User: How does this antibody Fv sit on its target, HicB from an unclassified Smithella?
Target sequence: MKKDMMEYKGYFGSAHYSDDDQVFFGKLEYISDLVSYEGVDVKSLQKAFKESVDDYLTACEKTGKDPEKPFKGTFNIRIDPDLHKKLVETATDQGITLNAYIKDVLRQAVISDHV
Starting design: VH: QVQLPESGPRLVKPSETLSLTCSVSGEPIMLDVDNWTWIRQHPGKGLEWIGNIKRSGSTSYSPSLKTRLTISIDTSKNQFYLRLNSATAADTAVYYCARDYRDVSDRSYQYRGMDVWGQGTTVTVSS VL: DIVMTQSPLSLPVTPGEPASISCRSSQSLVASSGTNRLDWYLQKPGQSPQLLIYLASNRASGVPDRFSGSGSGTYFTLKISRVEAEDVGVYYCMQSTKYPHTFGQGTKVEIK

Predicted starting complex, target first:
Amino acid sequence: MKKDMMEYKGYFGSAHYSDDDQVFFGKLEYISDLVSYEGVDVKSLQKAFKESVDDYLTACEKTGKDPEKPFKGTFNIRIDPDLHKKLVETATDQGITLNAYIKDVLRQAVISDHV
Amino acid sequence: QVQLPESGPRLVKPSETLSLTCSVSGEPIMLDVDNWTWIRQHPGKGLEWIGNIKRSGSTSYSPSLKTRLTISIDTSKNQFYLRLNSATAADTAVYYCARDYRDVSDRSYQYRGMDVWGQGTTVTVSS
Amino acid sequence: DIVMTQSPLSLPVTPGEPASISCRSSQSLVASSGTNRLDWYLQKPGQSPQLLIYLASNRASGVPDRFSGSGSGTYFTLKISRVEAEDVGVYYCMQSTKYPHTFGQGTKVEIK
Repeated sequence: MKKDMMEYKGYFGSAHYSDDDQVFFGKLEYISDLVSYEGVDVKSLQKAFKESVDDYLTACEKTGKDPEKPFKGTFNIRIDPDLHKKLVETATDQGITLNAYIKDVLRQAVISDHV
Repeated sequence: QVQLPESGPRLVKPSETLSLTCSVSGEPIMLDVDNWTWIRQHPGKGLEWIGNIKRSGSTSYSPSLKTRLTISIDTSKNQFYLRLNSATAADTAVYYCARDYRDVSDRSYQYRGMDVWGQGTTVTVSS
Repeated sequence: DIVMTQSPLSLPVTPGEPASISCRSSQSLVASSGTNRLDWYLQKPGQSPQLLIYLASNRASGVPDRFSGSGSGTYFTLKISRVEAEDVGVYYCMQSTKYPHTFGQGTKVEIK
């Protein structure tokens, strides 16, 4: 996940090269807002990335927008009604919340794939 | 919609500094890798590229103006500026600001040209 | 500097007929990616320039499909398949392959 990405204040930045413009460039990843940066070497690219994160946070503050965060642990899915019912029933049978049950199931699925 | 109104004094005396502001307004803010550009057009003549500035402060200048020219940017105000020292009558023109657009959203550096222009402001250099 | 030369400089047209403008550069405009950084702009009377074509052949957003661009290297053409009254103005080619960016002299298109 963090392979070859810059990291600053919980944001991740990609790095790519444009030969036409003779620049390295990238954007903040894992958020839908577009925030991009560029530099001519490693140091200037890293500086531009960090400044872009700070500029993004400042712009959000000025406009009253909550800044998007990567991997904030909340997301929406759409599932079949039958599956939804089964999840609720299963969580109830175990004496835990639906959210707690889903977290456990997702953790199991991801741990199994990572190994 | 992005808009780029130019502002500044319309009459400048010879030897004084020509100073203009381009205000970037609309939903987009200066968070992209665009080149913020100044263009001018002398009376009855064609378009002349003056220079541009990146959000980083990095500039490129027309060689004919380089010794008198400063382009600067204030990202906190969403503005960039033109300053041309030692103005002469030859600097009388309509001055435009423009966005030289780069689309990075698909992780490639996609050139799109100067897709947004200001309305232009006429600057006259005379005594 | 790359010199951009347009032809013709004045182009009287009849509405409904085709029009063609050429632009020649003193150096190749081909970038390392193989693209040509040659753009076309239209300045209608009393207005700011507006982008028509970027990278030699791509129409900008909102530009009618009667406008088309072609060419590569040092020679480029803008074509209007059927001229309309709203198409009058001065057309400029511009290269952005090398600094300083440079415009052609302009081609004034007007109704006969």

Expert: Numbering runs sequentially along each chain. HC and LC mark the antibody's heavy and light chains, and residues without a prefix are the target's.

In CDR-H1, HC Leu31 rests against Val35, Asp55 and Tyr56 and pairs its backbone with Ser36, while HC Val33 lies along Ser36, Tyr37 and Glu38. In CDR-H2, HC Lys54 forms a salt bridge with Glu38. CDR-H3 covers the strand surface around Phe25, and CDR-L1 meets the acidic loop of Asp19, Asp20 and Asp21.

All structures and outcomes here are computed, not measured, with each effect judged by comparing predicted interfaces. Each variant is built on the best design so far, the incumbent, and compared with it.

User: Does HC R102M + HC R107P + HC M114L reduce affinity?

Expert: Yes, predicted affinity falls sharply. HC Arg102 and HC Arg107 form salt bridges with Asp21 and Glu29, respectively, which their uncharged replacements cannot keep, though the proline still touches His16. HC position 114 stays off the target. Lost charge pairing is a plausible cause, and the starting design stays.

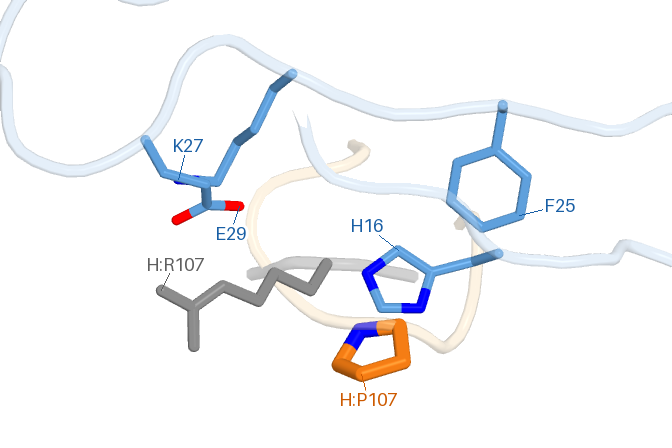
HC R107P near target His16 and Glu29, with the old side chain gray, the new one orange and target residues blue. The close-ups each come from a single predicted structure, whose polar contacts are dashed; the text counts only contacts that most of the models share.

User: Does HC L31T + HC R102I + LC S32W leave affinity intact?

Expert: No, predicted affinity drops steeply, and the model cannot place the antibody reliably. Threonine offers less hydrophobic surface than HC Leu31, isoleucine cannot pair with Asp21, and bulky tryptophan displaces a serine that hydrogen-bonds to Asp19 and Asp20. Any of these could be responsible.

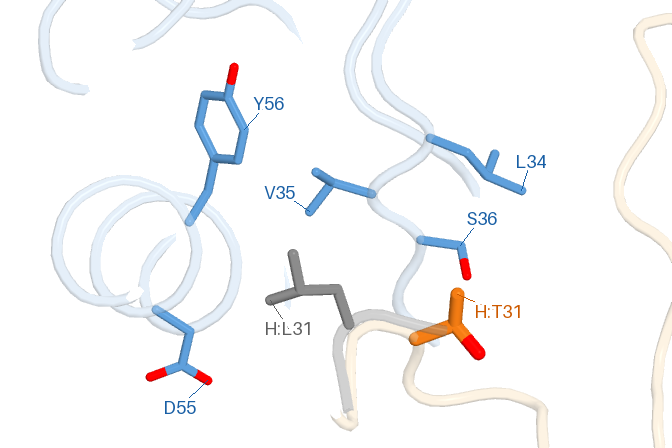
HC L31T, laid onto the earlier pose, near target Val35, Asp55 and Tyr56.

User: Does HC L31Y + HC V104L + HC Y109D do anything to binding?

Expert: Yes, it greatly weakens predicted binding, again without a trustworthy pose. Larger side chains may crowd the sites of HC Leu31 and of HC Val104, which lies against Phe25 and Ser36. Aspartate also puts negative charge where HC Tyr109 meets Asp21 and Glu38.

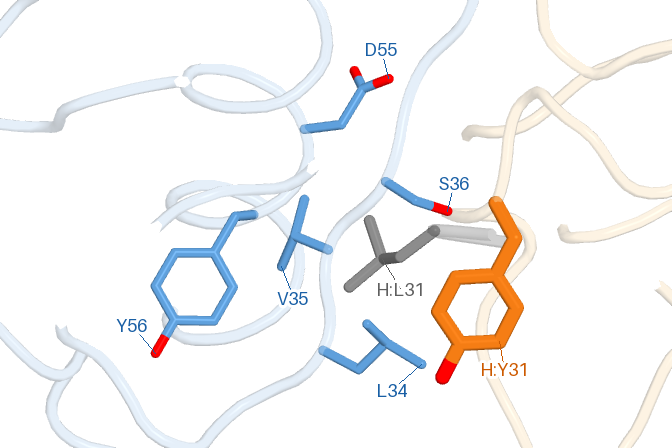
HC L31Y, laid onto the earlier pose, near target Val35, Ser36 and Tyr56.

User: Is HC R55K + HC Y109L a help, a hindrance or neither?

Expert: A help, by prediction, and it becomes the incumbent. HC Lys55 keeps the arginine's hydrogen bond to the Ser36 backbone but loses the one to Ser52. HC Leu109 stays against Ser18, Asp21 and Phe25, giving up Val23 and the hydrogen bond to Glu38. HC Arg102 now pairs with Glu38, and HC Val104 reaches Lys27. The smaller leucine may make room for that salt bridge.

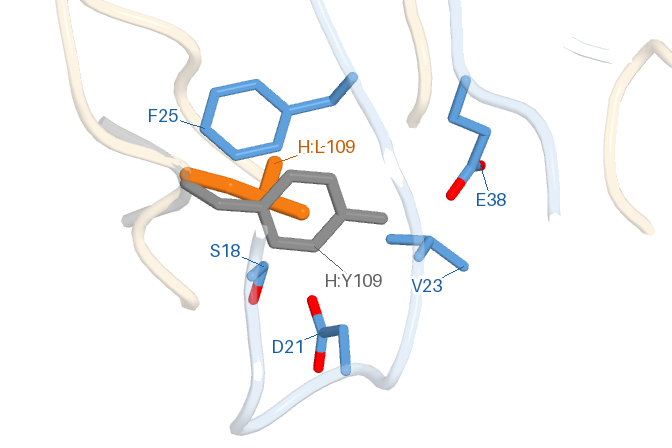
HC Y109L near target Ser18, Phe25 and Glu38.

User: True or false: HC D32S + HC N35Y + HC L109Y changes binding very little.

Expert: True, as modelled, so the incumbent stays. The restored HC Tyr109 regains Val23 and Glu38, while HC Arg102 loses Glu38. HC Tyr35 adds a hydrogen bond to Asp21 that the asparagine lacks, HC Arg107 pairs with Glu29, and HC Ser32 only grazes Ser36. Gains and losses appear to cancel.

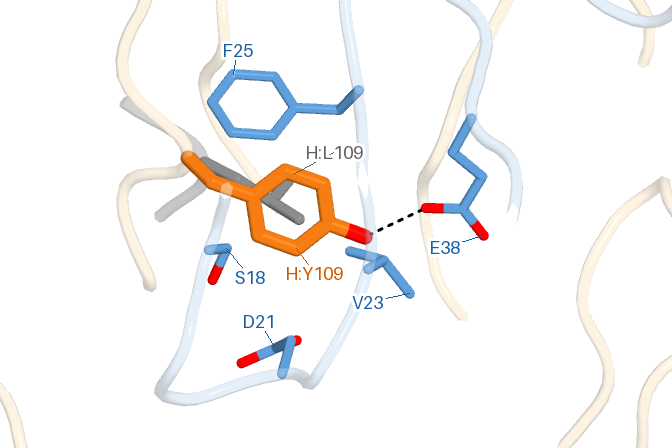
HC L109Y near target Val23, Phe25 and Glu38.

User: Does HC M30N + HC V33K + HC R102H leave binding unchanged?

Expert: No, predicted binding goes far down, with no dependable pose. The variant shortens HC Met30, which leans on Asp55, and puts a long, charged lysine in the valine's place beside Tyr37. Histidine, mostly neutral, is also unlikely to sustain the salt bridges to Asp21 and Glu38.

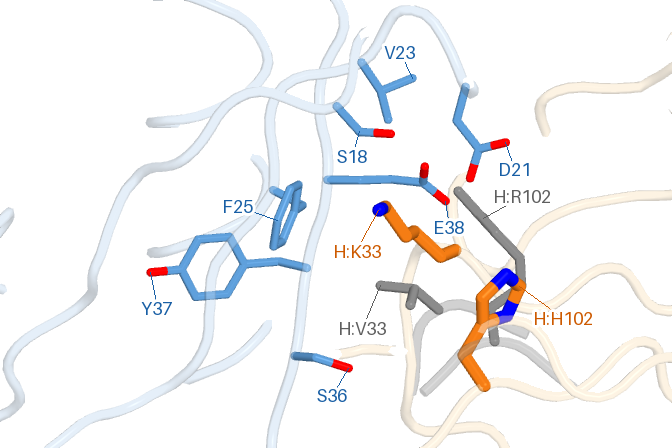
HC V33K + HC R102H, laid onto the earlier pose, near target Asp21, Tyr37 and Glu38.

User: Does HC N35R + HC D106G + HC R107P reduce affinity?

Expert: No, predicted affinity increases, making this the incumbent. Where asparagine makes no lasting contact, HC Arg35 bridges Asp21 and Glu38, taking over Glu38 from HC Arg102. HC Gly106 trades the aspartate's backbone bond with His16 for one with Lys27, which the backbones of HC Val104 and HC Ser105 also engage. HC Pro107 only brushes His16 and Phe25.

Arginine suits the acidic patch, and glycine and proline may reshape the loop, but their contributions cannot be separated. The proline also appears in the first variant, so its company evidently matters.

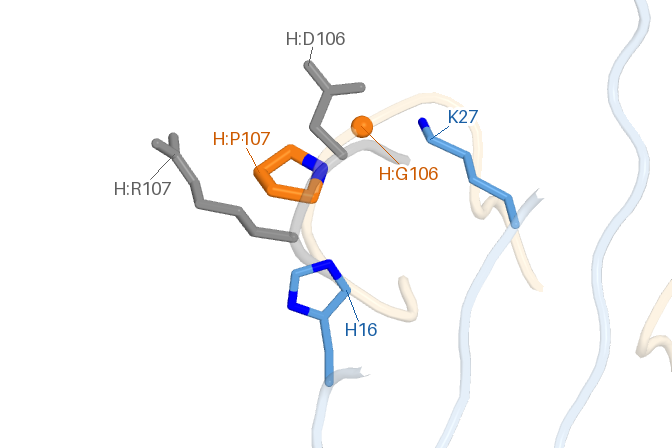
HC R107P + HC D106G near target His16 and Lys27.

User: Does HC V33Y + HC S108L + LC S32Q leave affinity intact?

Expert: No, expected affinity drops a long way. HC Tyr33 keeps the backbone bond to Ser36 and touches Glu38, but loses the valine's fit against Ser36 and Tyr37, perhaps through bulk. LC Gln32 touches Asp19 without the serine's hydrogen bonds to Asp19 and Asp20. HC Leu108 loses a faint contact with Phe25.

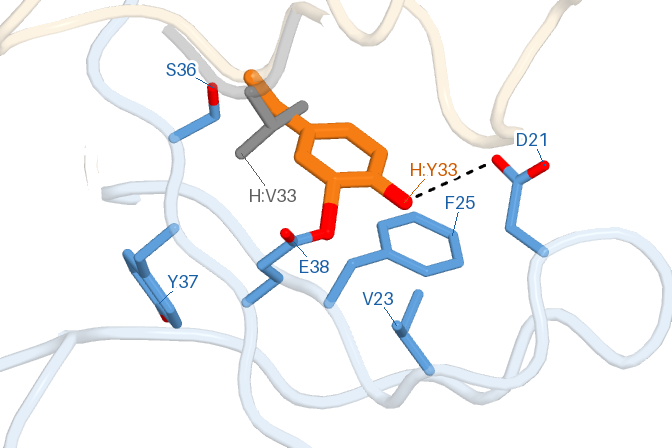
HC V33Y near target Ser36, Tyr37 and Glu38.

User: Does HC D32Q + HC R102A + HC S108A do anything to binding?

Expert: Not really, it is predicted to be neutral and is not kept. HC Ala102 gives up Asp21, HC Arg35 loses Glu38, and some backbone bonds to Lys27 disappear. Possibly in compensation, HC Gln32 hydrogen-bonds to the Leu34 backbone, and HC Met30 and HC Leu31 reach Ala59. HC position 108 still just skims Phe25.

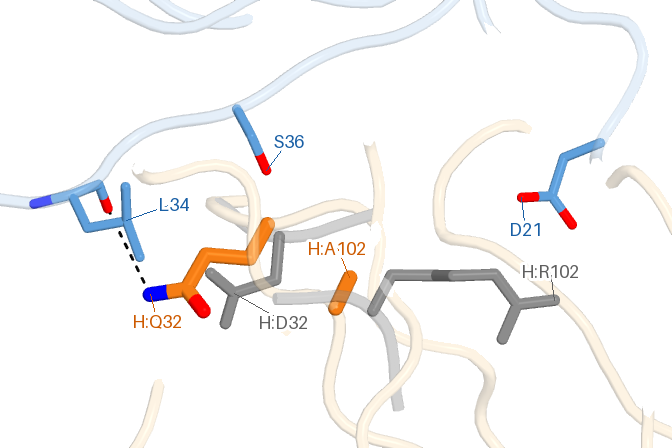
HC D32Q + HC R102A near target Asp21, Leu34 and Ser36.

User: What is your verdict on HC D32P + LC S33Y?

Expert: A large predicted hindrance, leaving the pose uncertain. HC Asp32 hardly touches the target, but proline could distort the neighboring backbone that bonds to Ser36. Tyrosine may be too large to reproduce the hydrogen bonds between LC Ser33 and Asp20.

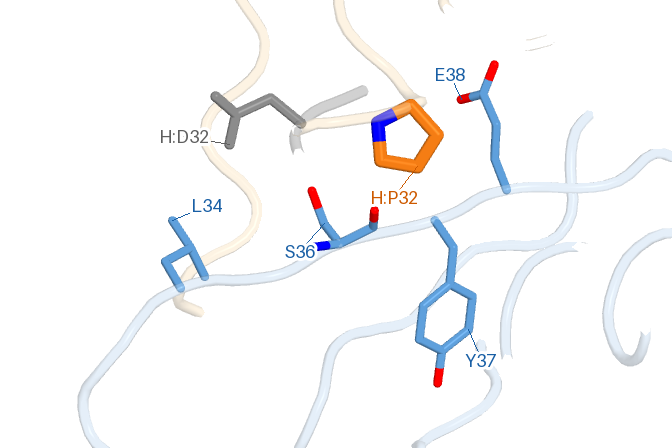
HC D32P, laid onto the earlier pose, near target Leu34 and Ser36.

User: True or false: HC L31E + HC V33N + HC S105W changes binding very little.

Expert: False; predicted binding deteriorates badly, and no reliable pose emerges. The hydrophobic HC Leu31 and HC Val33 turn polar, with the glutamate potentially repelled by Asp55. Tryptophan may also crowd the stretch where the HC Ser105 backbone bonds to Lys27.

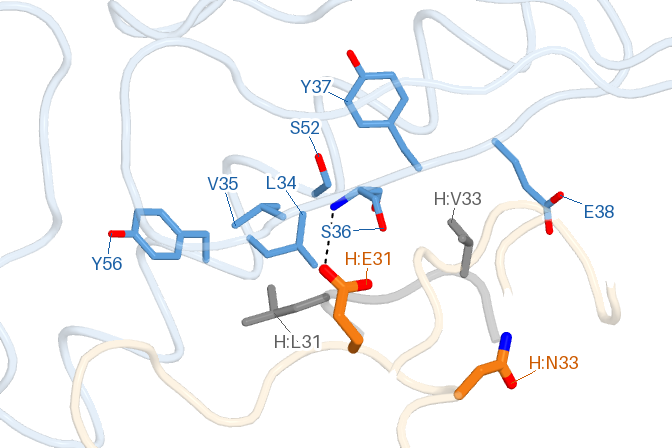
HC L31E + HC V33N near target Val35, Tyr37 and Tyr56.

User: Does LC A31N + LC S32N leave binding unchanged?

Expert: Yes, essentially unchanged in the prediction, so the incumbent holds. LC Asn31 touches Asp20 as the alanine does, and LC Asn32 keeps the hydrogen bond to Asp19 but loses Asp20. Modest polar side chains seem acceptable beside this acidic loop.

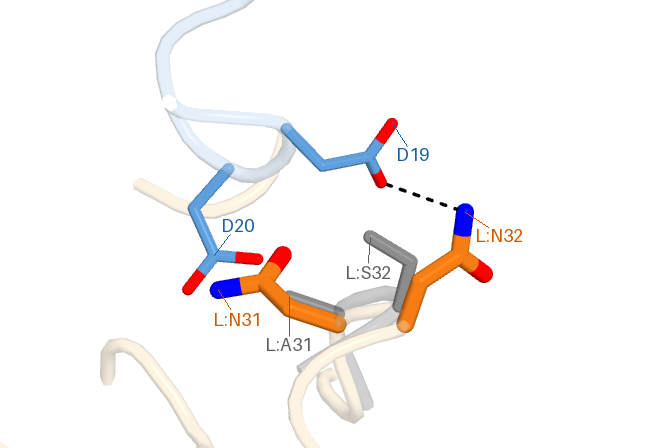
LC S32N + LC A31N near target Asp19 and Asp20.

User: Does HC R102Q + HC S105G + HC G106S reduce affinity?

Expert: Yes, computed affinity decreases markedly. HC Gln102 cannot keep the salt bridge to Asp21, and HC Arg35 loses Glu38. HC Ser106 finds Glu29, but the loop's backbone bonds to Lys27 vanish. Since the neutral variant with HC R102A shares several of these losses, moving the glycine may be what matters.

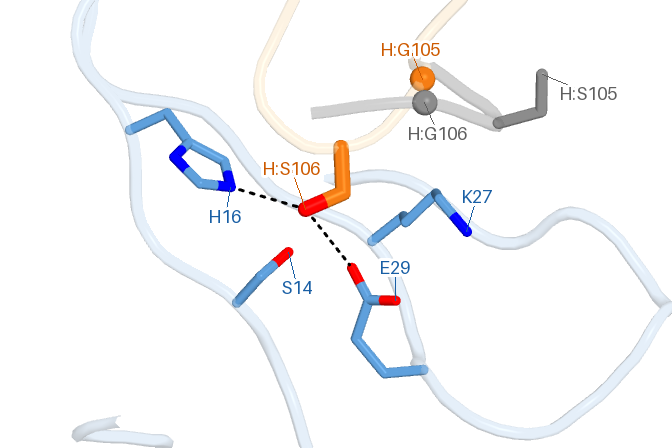
HC G106S + HC S105G near target Lys27 and Glu29, with the old binder laid onto the new pose.

User: Does HC L109A + LC R37K leave affinity intact?

Expert: No, modelled affinity drops substantially. HC Ala109 keeps Phe25 but loses Ser18 and Asp21, and HC Val104 and HC Ser105 release Lys27. LC Lys37 preserves the arginine's salt bridge to Asp21 and adds contact with Asp20, so an underfilled site at HC position 109 looks the likelier cause.

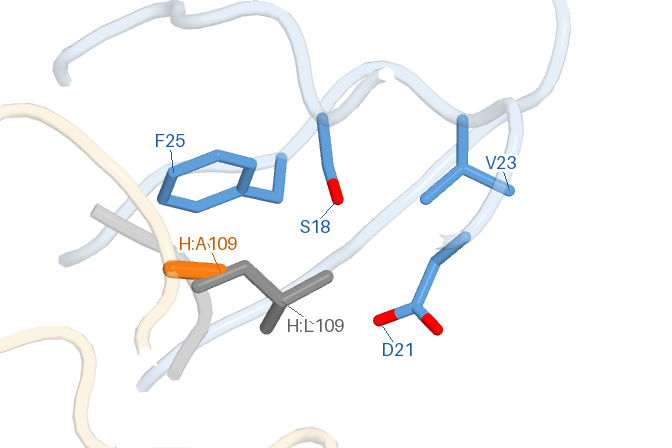
HC L109A near target Ser18, Asp21 and Phe25.

User: Does HC P28Y + HC D32G + HC V33I do anything to binding?

Expert: Yes, it strengthens predicted binding and becomes the incumbent. HC Tyr28 reaches Ala59 on the target's helix, which the proline does not. HC Met30 joins it there, and HC Leu31 regains contact with Val35. HC Ile33 covers Ser36, Tyr37 and Glu38 as valine does, while HC Gly32 only grazes Ser36. Broader hydrophobic contact may explain the gain.

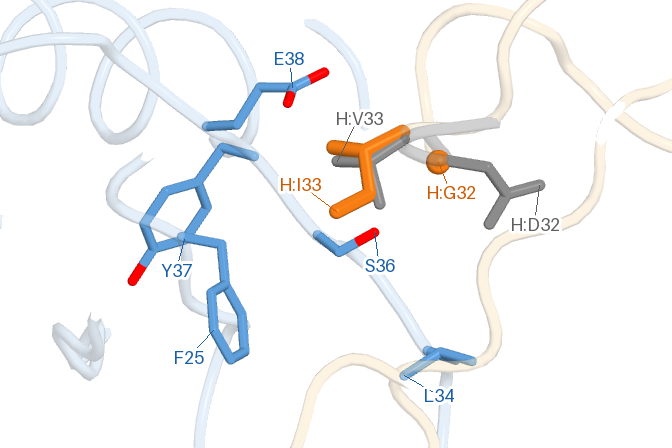
HC V33I + HC D32G near target Ser36, Tyr37 and Glu38.

User: Would you call HC I33V + HC R102M a help or a hindrance?

Expert: Neither, in the prediction, and the incumbent stays. Valine touches the same residues as isoleucine, suggesting that HC V33I contributes little to the previous gain. HC Met102 loses the salt bridge to Asp21, perhaps affordably because HC Arg35 and LC Arg37 also pair with it.

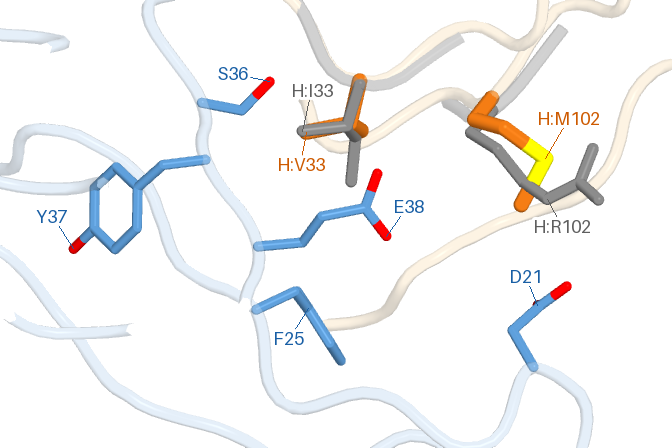
HC I33V + HC R102M near target Asp21, Tyr37 and Glu38.

User: True or false: HC G32P + HC G106L + LC S33W changes binding very little.

Expert: False; predicted binding deteriorates severely. HC Leu106 leaves the target, and the loop's backbone bonds to Lys27 go too, suggesting that this shape relies on glycine. LC Trp33 loses the serine's hold on Asp20. HC Pro32 brushes Ser36 much as glycine does.

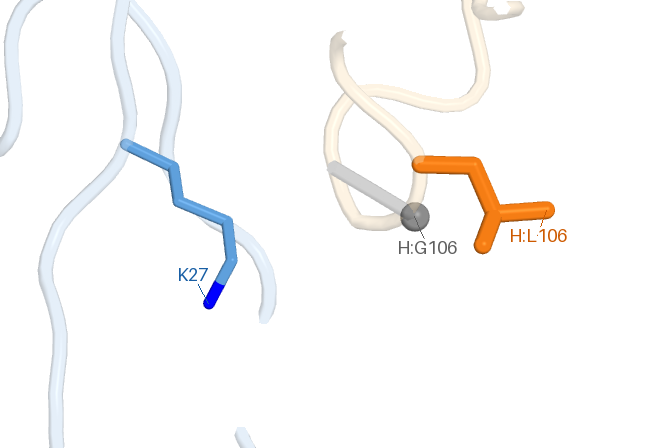
HC G106L near target Lys27.

User: Which design comes out best?

Expert: The one carrying HC P28Y + HC D32G + HC V33I + HC N35R + HC R55K + HC D106G + HC R107P + HC Y109L, with LC unchanged. It is predicted to bind far better than the start, with a confidently modelled interface.
Final design: VH: QVQLPESGPRLVKPSETLSLTCSVSGEYIMLGIDRWTWIRQHPGKGLEWIGNIKKSGSTSYSPSLKTRLTISIDTSKNQFYLRLNSATAADTAVYYCARDYRDVSGPSLQYRGMDVWGQGTTVTVSS VL: DIVMTQSPLSLPVTPGEPASISCRSSQSLVASSGTNRLDWYLQKPGQSPQLLIYLASNRASGVPDRFSGSGSGTYFTLKISRVEAEDVGVYYCMQSTKYPHTFGQGTKVEIK

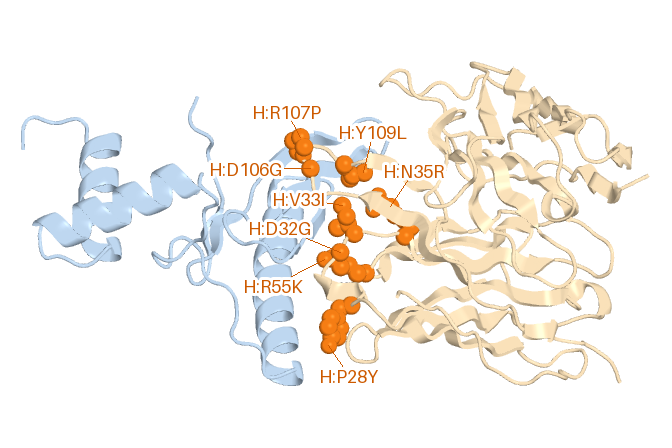
The final complex, with the target pale blue, the binder pale orange and side chains that differ from the start as orange spheres.

User: What does this target want from a binder?

Expert: The predictions favor hydrophobic contact along the Val35 to Glu38 strand and the adjoining helix, from HC Tyr28, HC Met30, HC Leu31 and valine or isoleucine at HC position 33. They favor positive charge facing Asp21 and Glu38, from HC Arg35, HC Lys54 and LC Arg37, with HC Arg102 apparently dispensable once HC Arg35 is present.

Over Phe25, they favor HC Val104 and leucine or tyrosine at HC position 109, with HC Gly106 in the loop that meets Lys27. Beside Asp19 and Asp20, small polar residues suit LC positions 32 and 33.

Because replacements come in groups, the warnings are tentative. The predictions disfavor polar or aromatic residues at HC positions 31 and 33, proline at HC position 32, alanine or aspartate at HC position 109, replacing HC Gly106, and bulky aromatics at LC positions 32 and 33.